The target was an acetyltransferase from Alphaproteobacteria.

Target sequence: MDNVIIGDGACLSPFVTLTSNIRIGKCFHANLYSYVEHDCTIGDFVTLAPGAKVNGDITIGDNAYIGSGAVIRQGITIGSGATVGMGAVVVRDVPPEATVVGNPAKLLVKNKPESSI

Starting minibinder sequence: QSPKEQVIENAEKTLEKELEFYKTLVETGDRDLGSPENARLLVEVYKNTLEFLVLEGEKEKFRALLREMRANFPQFAKEIDAFGEKQEKILESQ

Folding the sequences together gives this model.
């Protein structure tokens, strides 16, 4: 019916919703009130923070972190090791290892004072 | 470790990570990234976690986390105090 497959080591908090035709790797952590819509493929060691909304037909690579209350638009690919910041609204694919923040989500360039003396 | 204990631990770890990330965004100086909406969102994450602790009867963890939320978000003190009063009544009715 739901066709939901989850690997070993999953931790699903209360009020998590998984709909249908979903594949999830090992050690998936879904926090309170997060959800995954239909036709998603999620890798290993992915974390959904509270209230994260993974809409339909989304691919999430291994080790990705989806921040609290973030919304990922249908059809998006989140690269391995990517971080989606809290409250972000993701409307474009996120490269591996990238951090995106804001609405609409944009790459977060870590501000290090790089001006050499 | 029981399933309940793991859920609580994961919620606490996630909240700590979210708080650290929020503080980092504020430190960037970008007004959009440190926006009031992100502060509001983190307050809601705290509330969700606190409600879960009440559901599980975790009195000491609830009180400690409520104090932490109030310390981190004094601009919402009235709201936090009202929320805490309601949750404390539920917790004590158990």
């Amino acid at each position: 019916m739901d066709n939901v497959i989850i690997g070993d080591g999953a931790c699903l908090s209360p009020f998590v919703t998984l709909t249908s035709n979903i594949r999830i790797g090992k050690c998936f952590h879904a926090n309170l009130y997060s959800y995954v819509e239909h036709d998603c493929t999620i890798g290993d060691f992915v974390t959904l923070a509270p209230g994260a909304k993974v809409n339909g037909d989304i691919t999430i690579g291994d080790n990705a972190y989806i921040g609290s209350g973030a919304v990922i638009r249908q059809g998006i690919t989140i690269g391995s090791g990517a971080t989606v910041g809290m409250g972000a609204v993701v409307v474009r694919d996120v490269p591996p290892e990238a951090t995106v923040v804001g609405n609409p989500a944009k790459l977060l360039v870590k501000n290090k004072p790089e001006s050499s003396i | 470790q029981s399933p309940k204990e793991q859920v609580i631990e994961n919620a606490e770890k996630t909240l700590e990570k979210e708080l650290e990330f929020y503080k980092t965004l504020v430190e960037t100086g970008d007004r959009d990234l440190g926006s009031p909406e992100n502060a509001r969102l983190l307050v809601e994450v705290y509330k969700n976690t606190l409600e879960f602790l009440v559901l599980e009867g975790e009195k000491e963890k609830f009180r400690a986390l409520l104090r932490e939320m109030r310390a981190n978000f004094p601009q919402f003190a009235k709201e936090i105090d009202a929320f805490g009063e309601k949750q404390e009544k539920i917790l004590e009715s158990q």

Every structure and binding outcome here came from computation, and none was measured experimentally.

## Candidate 1: T28S

Modelling T28S suggested essentially unchanged binding to the target. The binder's Thr28, in helix 1, had no consistent contact with the target, and neither did serine. Elsewhere, binder Phe21 lost its contact with target Gly85, at no evident cost. The starting design remained the baseline.

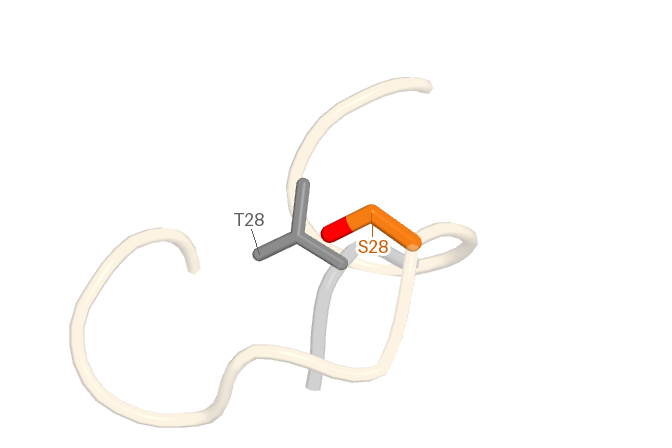
The T28S site, with the old side chain in gray and the new one in orange; target residues, otherwise blue, are too distant to appear. These views use one predicted model apiece and draw its polar contacts as dashes; the text goes by what most predictions agree on, which may be fewer bonds.

## Candidate 2: L42W

Predicted binding after L42W was sharply reduced. Leu42, in the binder's helix 2, had rested against target Met86, whereas the tryptophan variant could not be placed on the target with confidence. The indole ring may have been too bulky for a spot that suited leucine, though there was no reliable structure to confirm it. Leucine stayed.

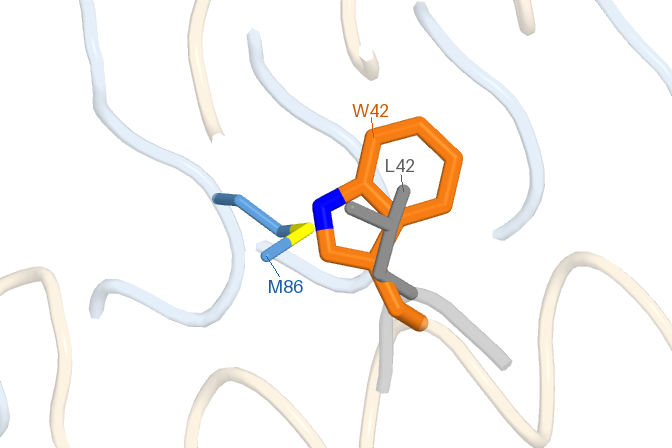
The L42W substitution beside target Met86.

## Candidate 3: E18I

Next came E18I, and the predicted call was much weaker binding. Glu18, in the binder's helix 1, had packed against target Tyr65 and Ser68, hydrogen bonding to both and also to the Ser68 backbone. With isoleucine, no dependable binding arrangement emerged. A hydrocarbon side chain cannot make those hydrogen bonds, which was a likely reason for the loss. The substitution was dropped.

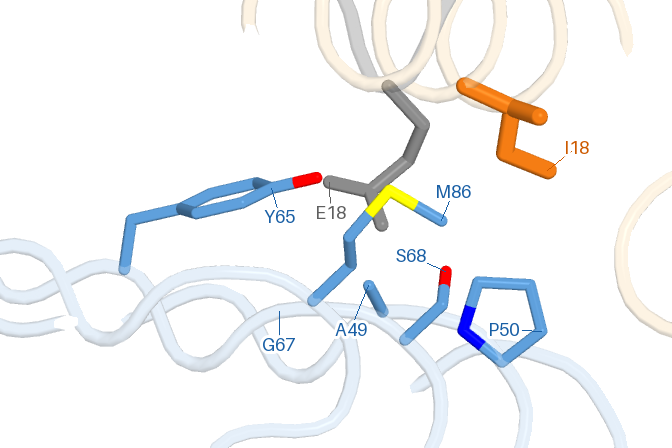
E18I laid onto the earlier design's pose, with target Ala49, Pro50, Tyr65, Gly67, Ser68 and Met86.

## Candidate 4: L41M

Within the binder, the L41M change left the expected affinity about where it was. Leu41, in helix 2, had touched target Ser68 and Met86, while methionine touched Ser68 and Gly69. One hydrophobic side chain had replaced another of similar size, and the exchange of neighbors looked like an even trade. The baseline kept Leu41.

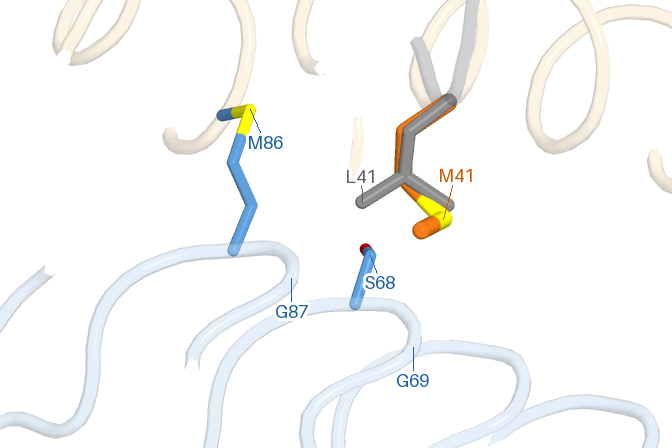
L41M among target Ser68, Gly69, Met86 and Gly87.

## Candidate 5: N48I

The computed outcome of N48I for engagement of the target was an improvement. Asn48, in the binder's helix 2, had leaned on target Tyr33 alone, and isoleucine reached both Tyr33 and Leu32. A leucine and an aromatic ring offer a largely nonpolar surface, which probably suited isoleucine better than a polar amide.

The gain came even though binder Thr14 stopped packing against target Asn31, and binder Phe21 against target Gly85. N48I was carried forward as the new baseline.

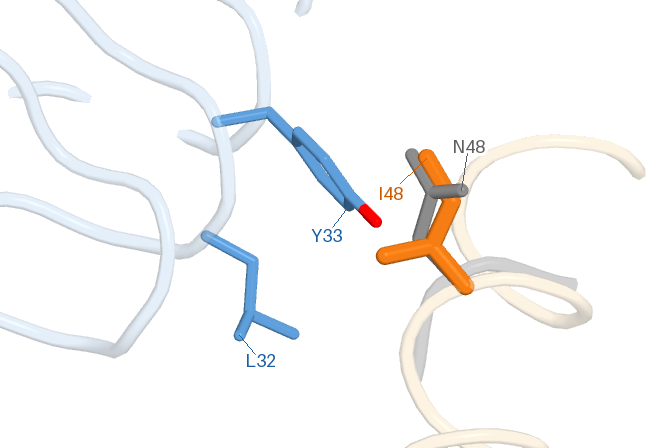
N48I next to target Leu32 and Tyr33.

## Candidate 6: E18Q

Basically, E18Q pushed predicted binding far below the N48I baseline. Like the binder's Glu18, glutamine hydrogen bonded to target Tyr65 and the Ser68 backbone, and lay against Ser68 and Met86. However, it lost the hydrogen bond to the Ser68 side chain and the packing against Tyr65. Elsewhere, binder Leu41 picked up target Gly69, and binder Asn10 came away from target His29.

Glutamine is nearly the same shape as glutamate, but has a neutral amide in place of the carboxylate. The large loss therefore suggested that this site favored a charged group with both oxygens available to accept hydrogen bonds. The baseline stood.

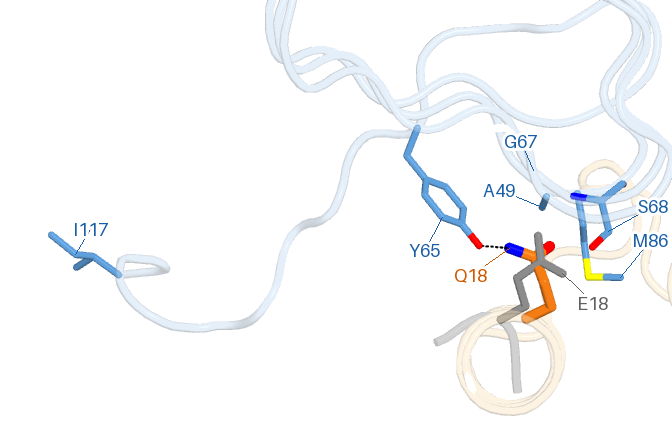
E18Q with nearby target residues, including Tyr65, Ser68 and Met86.

## Candidate 7: E18R

Modelling E18R suggested far poorer binding to the target. The binder no longer had a convincing position there, so no new contacts could be trusted. Arginine is longer than glutamate, oppositely charged and a hydrogen bond donor, making it an unlikely replacement for an acceptor at target Tyr65 and Ser68. It was not kept.

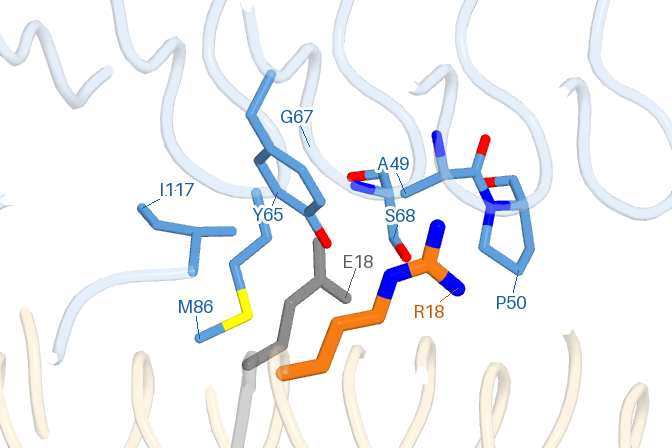
E18R superimposed on the earlier design's pose, near target Pro50, Tyr65, Ser68 and Met86.

## Candidate 8: E18V

Binding to the target after E18V was predicted to be greatly reduced, and the placement of the binder was again uncertain. Valine has nothing with which to replace glutamate's hydrogen bonds to target Tyr65 and Ser68. Since it is also small, missing polar chemistry seemed a better explanation than excess bulk. The baseline was unchanged.

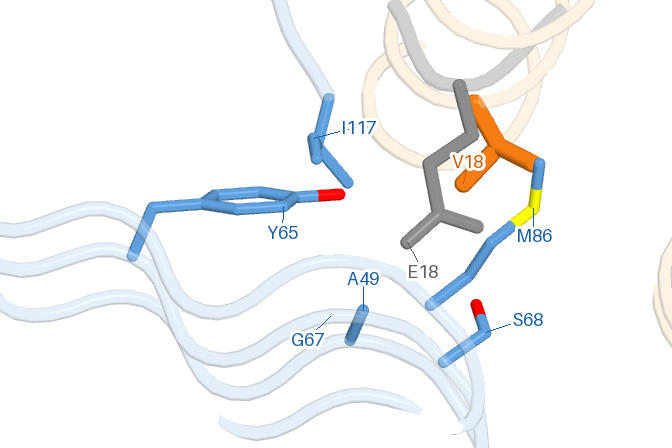
E18V overlaid on the earlier design's pose, near target Ala49, Tyr65, Ser68 and Met86.

## Candidate 9: A11K

For A11K, the predicted call was a large drop in binding. Ala11, in the binder's helix 1, had made a backbone hydrogen bond to target Asn31. Lysine only grazed target Ser13 and Asn31, and the binder shifted on the target.

Early in the helix, binder Gln6 lost target Cys11, and binder Val7 lost target Ser13 and Pro14. Farther along, binder Phe21 gained target Gly85 and Thr99, and binder Leu25 gained target Val101. The long, charged side chain apparently fitted poorly and displaced the start of the helix. Lysine was discarded.

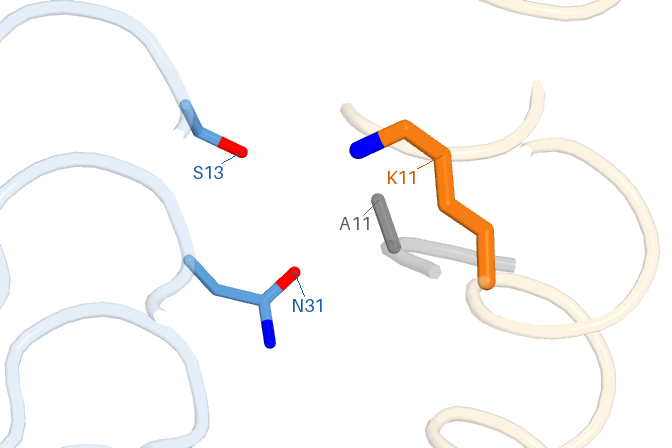
A11K beside target Ser13 and Asn31.

## Candidate 10: E18I

Within the binder, the E18I change, this time on top of N48I, greatly decreased the modelled affinity. As before, no reliable complex emerged. The extra nonpolar contact from helix 2 evidently could not make up for removing the hydrogen bonds to target Tyr65 and Ser68, and the baseline held.

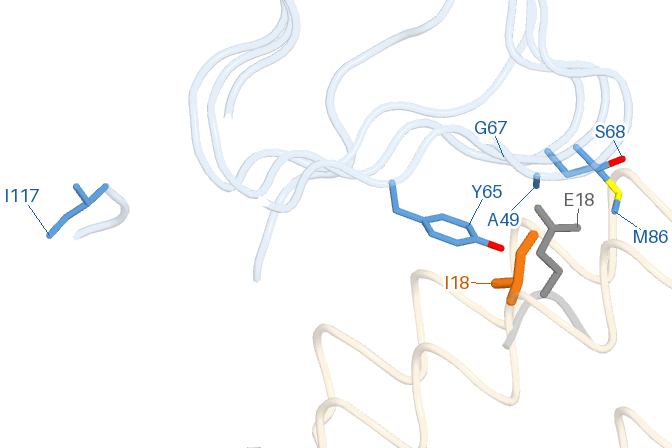
E18I with surrounding target residues, including Tyr65, Gly67, Ser68 and Met86.

## Candidate 11: E18Y

The predicted outcome of E18Y for engagement of the target was a heavy loss. Glutamate's contacts with target Tyr65, Ser68 and Met86 gave way to a poorly defined complex. Tyrosine can hydrogen bond, but its neutral hydroxyl sits at the end of a large, rigid ring and probably could not stand in for a carboxylate. It was not carried forward.

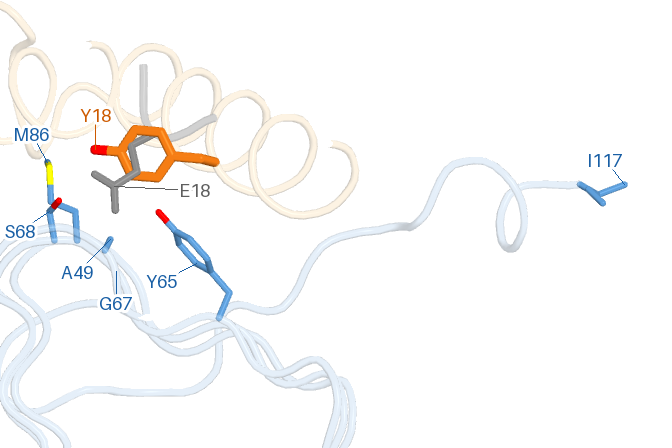
E18Y in the neighborhood of target Ala49, Tyr65, Ser68 and Met86.

## Candidate 12: E18D

Basically, E18D pushed predicted binding upward. Aspartate preserved the hydrogen bonds to target Tyr65, Ser68 and the Ser68 backbone, along with the Met86 contact, although it no longer packed against Tyr65 or Ser68. Binder Thr14 gained a backbone hydrogen bond with target Tyr65, and binder Phe21 gained contact with target Gly85 and Thr99. In exchange, Thr14 lost target Pro50, and binder Tyr22 lost target Met86.

Of the replacements tried here, only aspartate retained the carboxylate, which supported the idea that this group was what mattered. Its shorter reach may also have let helix 1 settle more favorably. E18D joined N48I in the baseline.

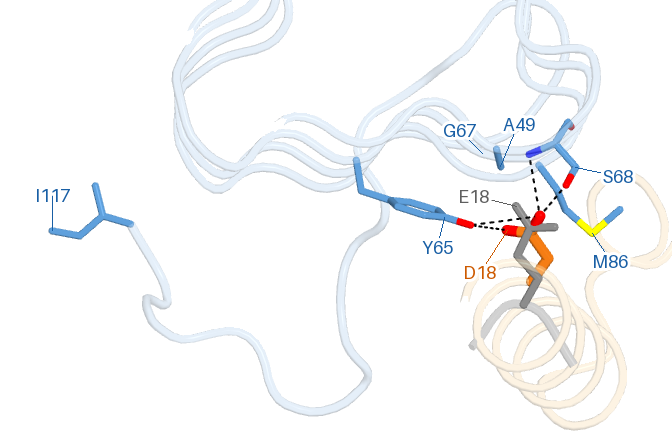
E18D among target residues including Tyr65, Gly67, Ser68 and Met86.

## Candidate 13: K17R

Modelling K17R suggested better binding to the target. Lys17, in the binder's helix 1, had lain against target Tyr65. Arginine kept that contact and added a hydrogen bond to target Thr83. Both side chains are positive, so the benefit plausibly came from the reach and additional donors of the guanidinium group. K17R was added to the baseline.

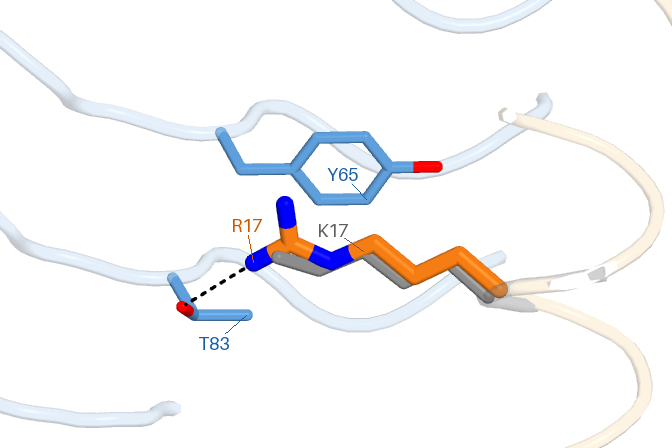
K17R alongside target Tyr65 and Thr83.

## Candidate 14: A11N

Computed binding after A11N was improved. Where the binder's Ala11 had offered only a backbone hydrogen bond to target Asn31, asparagine hydrogen bonded to target Ser13 and the Leu32 backbone while nestling against Asn31 and Leu32. Target Asn31 also gained a backbone hydrogen bond with binder Asn10 and a hydrogen bond with binder Thr14.

Taken with the lysine result, this suggested room for a compact, neutral side chain able to both donate and accept hydrogen bonds. The baseline now carried A11N/K17R/E18D/N48I.

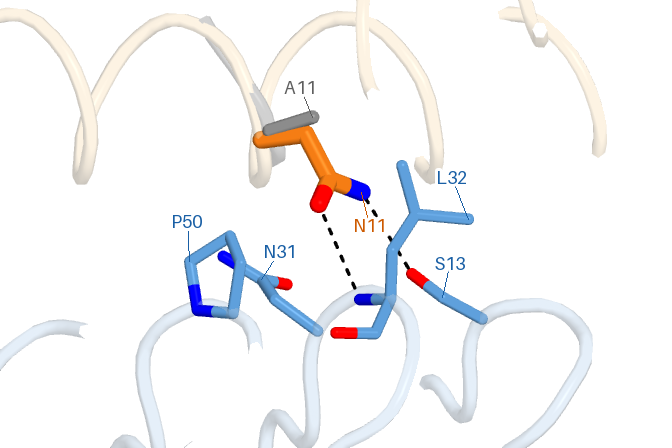
A11N with target Ser13, Asn31, Leu32 and Pro50.

## Candidate 15: T14L

With T14L, the predicted call was much poorer binding. Thr14, in the binder's helix 1, had hydrogen bonded to target Asn31, touched Ala49 and Tyr65, and shared a backbone hydrogen bond with Tyr65. Leucine spread across target Asn31, Thr47, Ala49, Pro50 and Tyr65 but made neither bond. Binder Asn10 also lost its contact with target His29 and its backbone hydrogen bond with Asn31, and binder Asn38 lost target Met86.

Broader packing apparently did not compensate for disturbing this polar network, so threonine was retained.

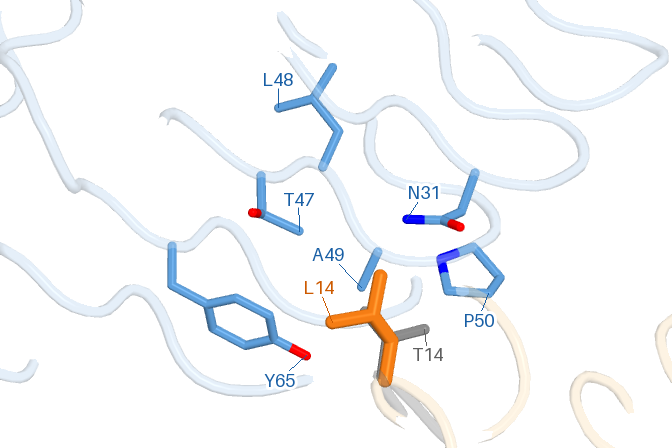
T14L surrounded by target Asn31, Thr47, Leu48, Ala49, Pro50 and Tyr65.

## Candidate 16: N10Q

Within the binder, the N10Q change decreased the expected affinity. Asn10, in helix 1, had touched target His29 and shared a backbone hydrogen bond with target Asn31. The longer glutamine touched Cys11 and His29 on the target and hydrogen bonded to His29 instead, while binder Leu25 gained target Leu108. The link to Asn31 may have been worth more than these additions, but the contacts did not clearly explain the loss. Asn10 stayed.

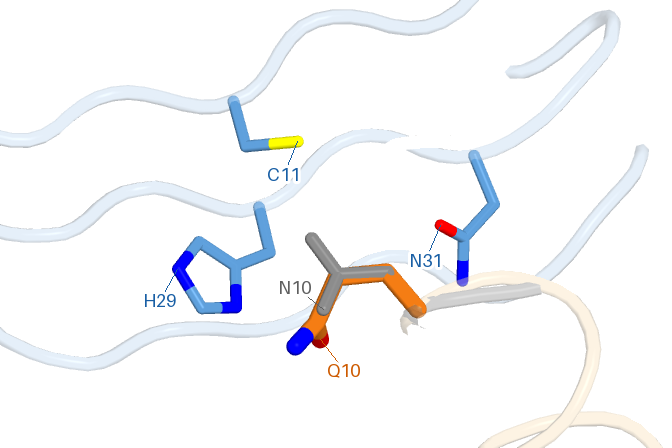
N10Q near target Cys11, His29 and Asn31.

## The final design and what the predictions favored

The best design was A11N/K17R/E18D/N48I. It had a confidently modelled interface and was predicted to bind far better than the starting minibinder.

Final sequence: QSPKEQVIENNEKTLERDLEFYKTLVETGDRDLGSPENARLLVEVYKITLEFLVLEGEKEKFRALLREMRANFPQFAKEIDAFGEKQEKILESQ

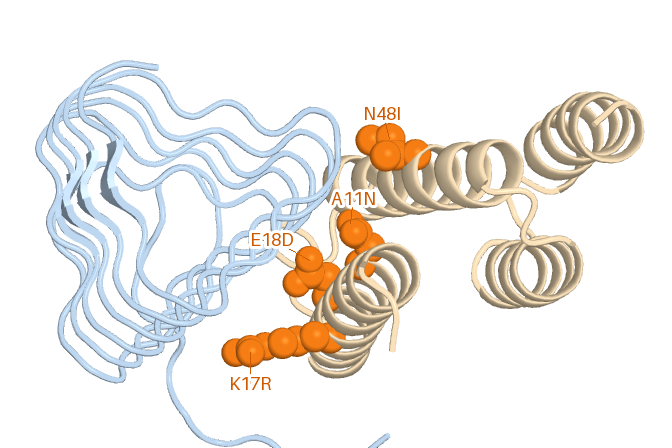
The whole final complex, with the target in pale blue, the binder in pale orange and the side chains that differ from the start as orange spheres.

The predictions most clearly favored a carboxylate at binder position 18, preferably aspartate, hydrogen bonding to target Tyr65 and Ser68. Along the same helix, they favored compact polar side chains, Asn10, Asn11 and Thr14, around target Asn31, and an arginine at position 17 reaching target Tyr65 and Thr83.

On helix 2, the preference was for medium-sized hydrophobic side chains: isoleucine at 48 against target Leu32 and Tyr33, leucine at 42 against target Met86, and either leucine or methionine at 41. Further packing came from binder Phe21 near target Val101, binder Val45 on target Pro50, and binder Phe52 on target Pro14 and Leu32, though these positions were never varied.

The binder changes to avoid, according to the predictions, were removing the carboxylate at 18 or introducing lysine at 11, leucine at 14, tryptophan at 42 or, less severely, glutamine at 10. At the polar sites, well-placed hydrogen bonds appeared to count for more than simply touching more of the target.